A nanobody against enterobactin synthase component D

The binder covers a largely hydrophobic patch of β-strands, bordered by loops, on enterobactin synthase component D from Xanthomonas. All structures and binding effects described here are computed, not measured.

Target sequence, possibly a single domain: MQIATGNAREPIWPKTAVGSISHTHRLAMSAVAPADRWRGIGIDLEHLADPDAQAALRARVVNASELALLQTLHDAGDATLDALLTLVFSAKESLFKASFAVVGRYFDFSAEQVTGVNVAAGCLQLRLCESLCPSLPADHLCPVGFGWVDPQTVVTYRVW

Starting nanobody: EVQLVESGGGLVQPGGSLRLSCAASGFTISDYPMAWFRQAPGKEREGVSGILISVGITYYADSVKGRFTISSDNAKNTVYLQMNSLRPEDTAVYYCARKKTPNFNGIYDPDSYYWGKGTLVTVSS

A model of the two together, with the target as the first chain:
Amino acid sequence: MQIATGNAREPIWPKTAVGSISHTHRLAMSAVAPADRWRGIGIDLEHLADPDAQAALRARVVNASELALLQTLHDAGDATLDALLTLVFSAKESLFKASFAVVGRYFDFSAEQVTGVNVAAGCLQLRLCESLCPSLPADHLCPVGFGWVDPQTVVTYRVW
Amino acid sequence: EVQLVESGGGLVQPGGSLRLSCAASGFTISDYPMAWFRQAPGKEREGVSGILISVGITYYADSVKGRFTISSDNAKNTVYLQMNSLRPEDTAVYYCARKKTPNFNGIYDPDSYYWGKGTLVTVSS
Repeated sequence: MQIATGNAREPIWPKTAVGSISHTHRLAMSAVAPADRWRGIGIDLEHLADPDAQAALRARVVNASELALLQTLHDAGDATLDALLTLVFSAKESLFKASFAVVGRYFDFSAEQVTGVNVAAGCLQLRLCESLCPSLPADHLCPVGFGWVDPQTVVTYRVW
Repeated sequence: EVQLVESGGGLVQPGGSLRLSCAASGFTISDYPMAWFRQAPGKEREGVSGILISVGITYYADSVKGRFTISSDNAKNTVYLQMNSLRPEDTAVYYCARKKTPNFNGIYDPDSYYWGKGTLVTVSS
């Protein structure tokens, strides 16, 4: 189970809001939106992993089809493979955070498939590989926004 | 033309409060990340807080988290920084800034922003 999917120190949001938090040692980021317009919001900050952690990310977060997509983007010169792996990990964390209050259970990275990354626009597409709840059925498309806060740190965010 | 006009700086005692305002013109504040930076004498300009209004994201440097609050009034096209529990080390010129692009790329890169002229905050007995 991914430690990043839970945070024992998550704030308690008022009933009128949905929210998410994430932080590094230098930056604390929070996302809050009105609950009468939004069902959930997820935000995630990730630092590029060292080589050993990268192998774990590759093994646990992406399948062969997803890795092939990322390799294509790398070969096109858009980003390094470890940056793309970190990005996908963070995007899947943001989707999990954004959906958890509605879904009400943990689900693994295999429940989500990256199907596209537009590096220039800062947008990544996830597709659900299984039904998570009635409002998030299998094959539902879940866009996730992203940006590089600095060369070593990505932020992803999902609101629905 | 992008213009950012800061106000609300001044002299305040430790533990006091100030509210900075940034009146923006030439663009709509909800379209771009907006940020506050500060520069103390002899130091590099550093990020303090930022907001992306369209998705409700705010962020804070660890040194101000819990004491400072960024907010906006979209009708007035204005961003605010409420600064509470002020300390002498908060003494700086505070700058309002708008990202040149509507994403979070390079939020600490000074070249990624249009800059206001700054407002001085002095925290001293």

Numbering runs sequentially along each chain, not by an antibody scheme. Each round alters the current lead, initially the starting nanobody.

1. What does p.Ile57Val do in CDR2, where isoleucine rests against the target's Ala31, Ile43 and Tyr157? Prediction: The variant is expected to be a weaker binder. It has no reliable pose, but valine, a carbon shorter, probably underfills this hydrophobic spot.

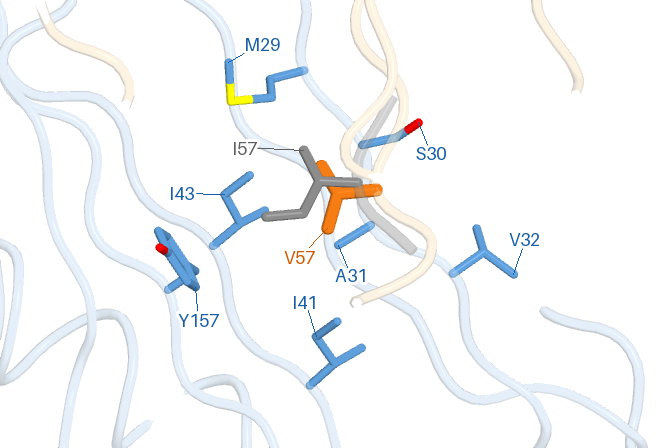
p.Ile57Val overlaid on the earlier pose near Ala31, Ile43 and Tyr157, with the old side chain gray, the new one orange and target residues blue. Throughout, dashed lines are the polar contacts of just the one model drawn; the text goes by what most predictions agree on, which may be fewer bonds.

2. How does p.Tyr59Arg fare, replacing a CDR2 ring that lies on the target's Leu27 and Met29? Prediction: Predicted affinity is far lower. The placement is uncertain; a positive charge likely suits these greasy neighbours poorly.

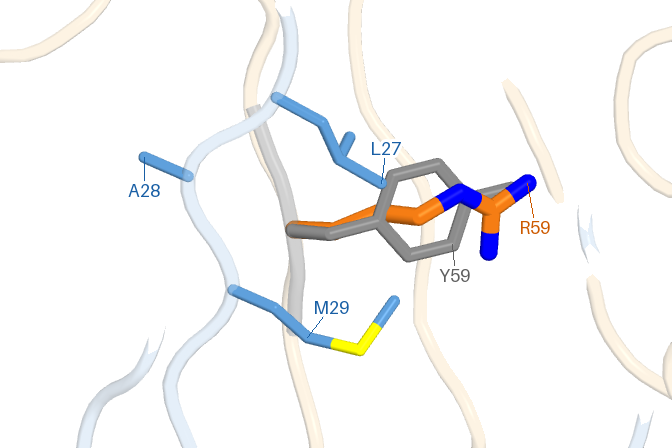
p.Tyr59Arg overlaid on the earlier pose beside target Leu27, Ala28 and Met29.

3. What about p.Tyr59Ile, at that same contact with target Leu27 and Met29? Prediction: This design is predicted to bind worse, with no dependable pose. Hydrophobicity alone seems insufficient, and a broad, flat ring may matter.

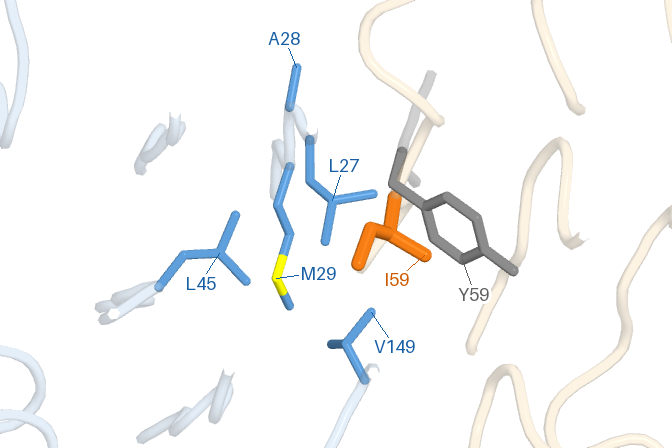
p.Tyr59Ile with target Leu27, Met29 and Val149.

4. What follows from p.Phe104Tyr in CDR3, where phenylalanine meets the target's Val155 and Tyr157? Prediction: Predicted affinity is lower. No trustworthy pose emerges, though the added hydroxyl may be costly to bury against a nonpolar surface.

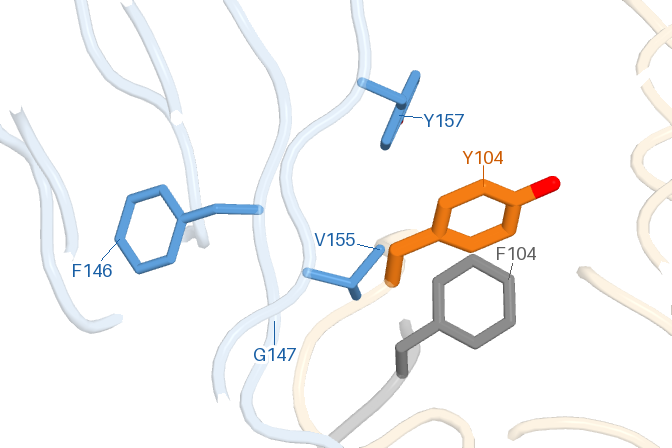
p.Phe104Tyr near target Val155 and Tyr157.

5. How does p.Ile57Pro affect the side chain nestled among target Ala31, Ile43 and Tyr157? Prediction: A weaker binder is expected, and its position is unresolved. Like valine, proline lacks isoleucine's reach, and it may also distort the neighbouring backbone pairing.

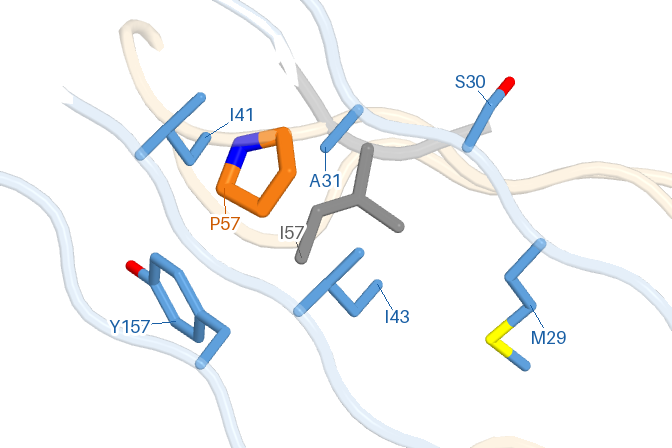
p.Ile57Pro among target Ala31, Ile43 and Tyr157.

6. What happens with p.Leu52Phe + p.Phe104Asp, given that CDR2's Leu52 grazes target Tyr157 and Phe104 leans on target Val155 and Tyr157? Prediction: The pair is predicted to bind far worse, without a credible pose. Putting a charge on hydrophobic surface is a plausible cause, but neither substitution is tested alone.

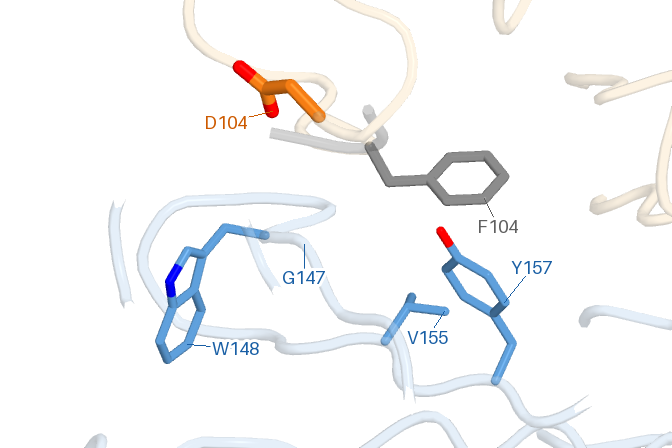
p.Phe104Asp with target Gly147, Trp148, Val155 and Tyr157.

7. What does p.Gly106Leu do in CDR3, where glycine forms a backbone hydrogen bond with the backbone of target Trp148? Prediction: Predicted affinity falls. The pose is unreliable, but leucine may fit poorly with the backbone shape this pairing needs.

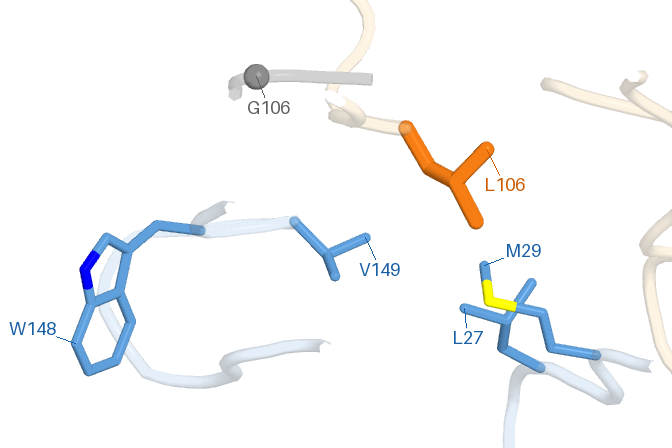
p.Gly106Leu overlaid on the earlier pose near target Trp148 and Val149.

8. And p.Asn105Trp next door, where asparagine hydrogen-bonds to the backbone of target Trp148? Prediction: The variant is predicted to bind worse. Its placement is doubtful; the bulky indole probably cannot reproduce the small amide's bond.

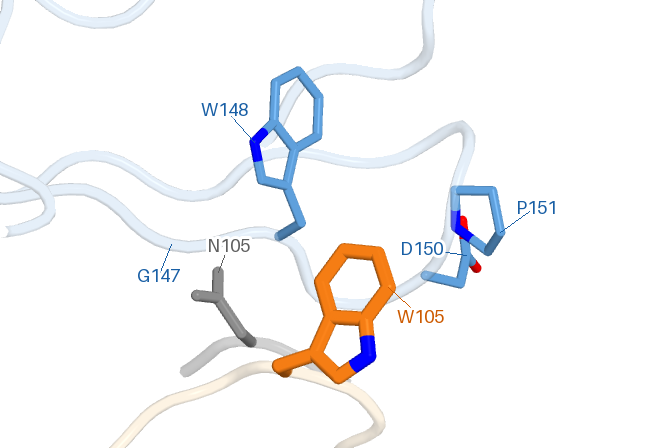
p.Asn105Trp near target Gly147, Trp148 and Asp150.

9. How does p.Leu52Tyr + p.Tyr59Trp fare, with Leu52 brushing target Tyr157 and Tyr59 covering target Leu27 and Met29? Prediction: Predicted affinity is about the same, so the current lead stays. Trp59 covers the same residues, Tyr52 makes no lasting target contact, and the binder's Phe104 now reaches target Met29. Another aromatic seems acceptable at 59, though the two substitutions could offset each other.

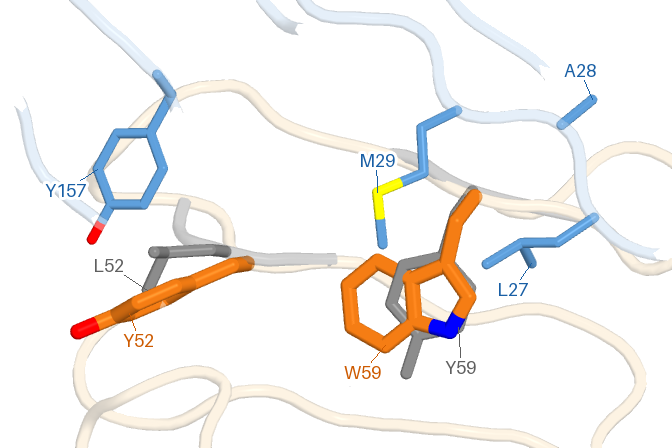
p.Leu52Tyr + p.Tyr59Trp with target Leu27, Met29 and Tyr157.

10. What comes of p.Leu52Gly, removing a side chain that only skims target Tyr157? Prediction: The design is expected to be a weaker binder and has no settled pose. So slight a contact hardly explains this; a large side chain here may support the binder's own loops.

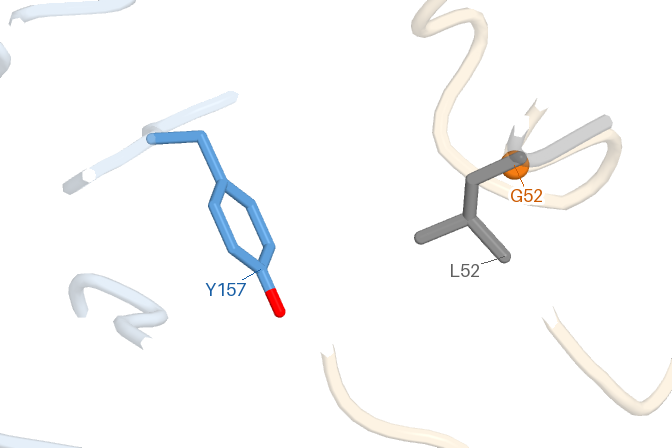
p.Leu52Gly beside target Tyr157.

11. What does p.Gly106Pro do to the glycine paired with the backbone of target Trp148? Prediction: Predicted affinity is lower, and the pose is uncertain. Proline restricts the backbone and has no amide hydrogen, either of which could upset the pairing.

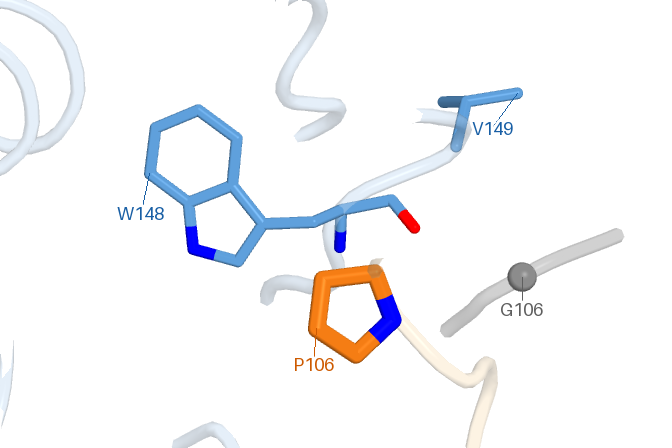
p.Gly106Pro overlaid on the earlier pose by target Trp148 and Val149.

12. What is the effect of p.Gly56Tyr in CDR2, where glycine makes a backbone-to-backbone hydrogen bond with target Val32? Prediction: The variant is expected to be a much stronger binder and becomes the current lead. Tyr56 keeps that bond, lies against the target's Val32, Ala33, Pro34 and Trp38, and hydrogen-bonds to Trp38. The binder's Val55 also gains contact with target Tyr157. The ring probably helps by burying surface that glycine leaves uncovered.

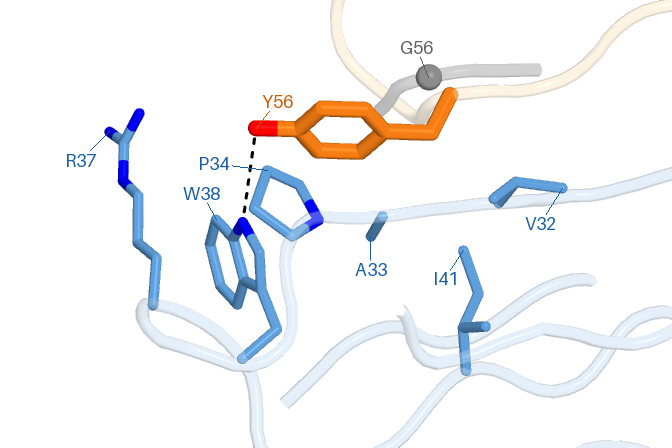
p.Gly56Tyr with target Val32, Ala33, Pro34 and Trp38.

13. How does p.Gly106Asn fare at the backbone link to target Trp148? Prediction: Predicted affinity is higher, and the substitution joins the current lead. The backbone of Asn106 bonds to the backbones of both target Trp148 and Val149. Asparagine, like glycine, tolerates backbone angles that leucine and proline disfavor, which could explain the pattern here.

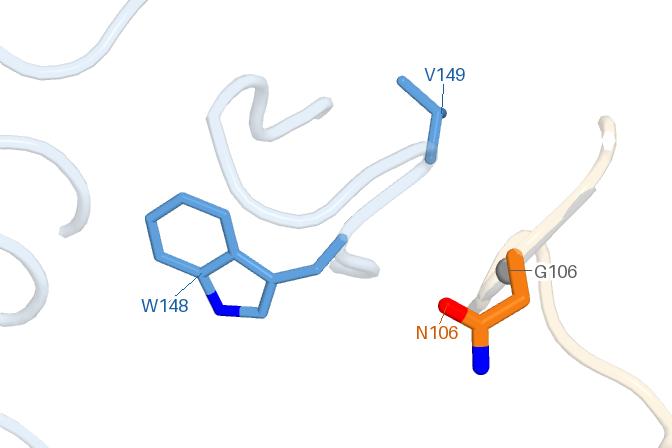
p.Gly106Asn beside target Trp148 and Val149.

14. What does p.Pro33Leu + p.Val55Leu do, when CDR1's Pro33 has no stable target contact and CDR2's Val55 sits against target Tyr157? Prediction: The pair is predicted to bind better, and both substitutions are carried forward. Leu33 likewise makes no steady contact, while Leu55 stays on Tyr157. The binder's Asp62 now meets target His25, and its Phe104 meets target Met29. A snugger fit at 55 or a shift in the loops could be responsible, but neither substitution can be credited alone.

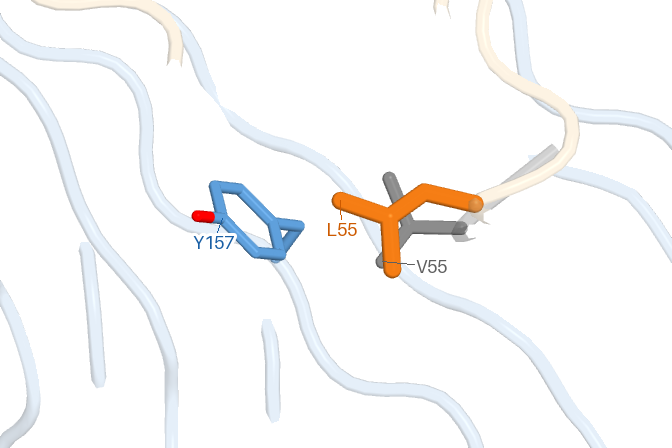
p.Val55Leu against target Tyr157.

15. What happens with p.Tyr56Val + p.Asn105Gly, where Tyr56 engages target Val32, Ala33, Pro34 and Trp38, and Asn105 bonds to the backbone of target Trp148? Prediction: Predicted affinity is far lower, so the current lead stands. Val56 only grazes target Ser30, Ala31 and Val32, and Gly105 only brushes target Gly147 and Trp148. The binder's Ile57 gains contact with target Met29, and its Thr58 a bond to the backbone of target Ser30. These apparently cannot replace the lost ring contacts and hydrogen bonds, though each substitution's share is unknown.

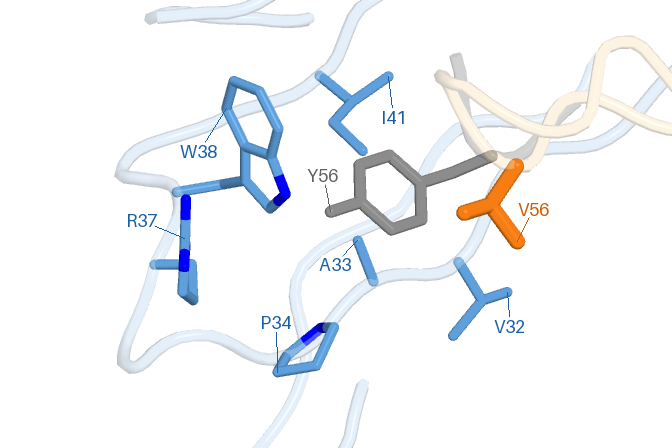
p.Tyr56Val with target Val32, Ala33, Pro34 and Trp38.

The best design overall comes from round 14 and carries p.Pro33Leu + p.Val55Leu + p.Gly56Tyr + p.Gly106Asn. It is predicted to bind far better than the starting nanobody, with a confidently modelled interface, although this model retains Asn106's bond to target Trp148 and not the one to Val149.

Final sequence: EVQLVESGGGLVQPGGSLRLSCAASGFTISDYLMAWFRQAPGKEREGVSGILISLYITYYADSVKGRFTISSDNAKNTVYLQMNSLRPEDTAVYYCARKKTPNFNNIYDPDSYYWGKGTLVTVSS

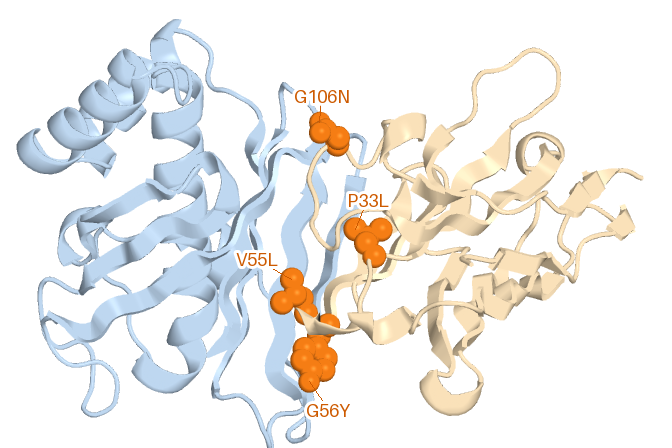
The final complex, with the target pale blue, the binder pale orange and side chains that differ from the start as orange spheres.

What does this target want from a binder? The predictions favor backbone pairing along two strands: binder residues 56, 58 and 60 with target Val32, Ser30 and Ala28, and binder residues 106 and 107 with target Trp148 and Val149.

Around that pairing, they favor hydrophobic cover: tyrosine at 56 reaching target Pro34 and Trp38, isoleucine at 57, an aromatic at 59 over target Leu27 and Met29, and phenylalanine at 104 on target Met29, Val155 and Tyr157. Asparagine suits 105 and 106, while leucines at 33 and 55 are supported only as a pair.

They disfavor charge or added polarity on the hydrophobic patch, shorter side chains at 57, isoleucine at 59, glycine at 52, tryptophan at 105, and leucine or proline at 106.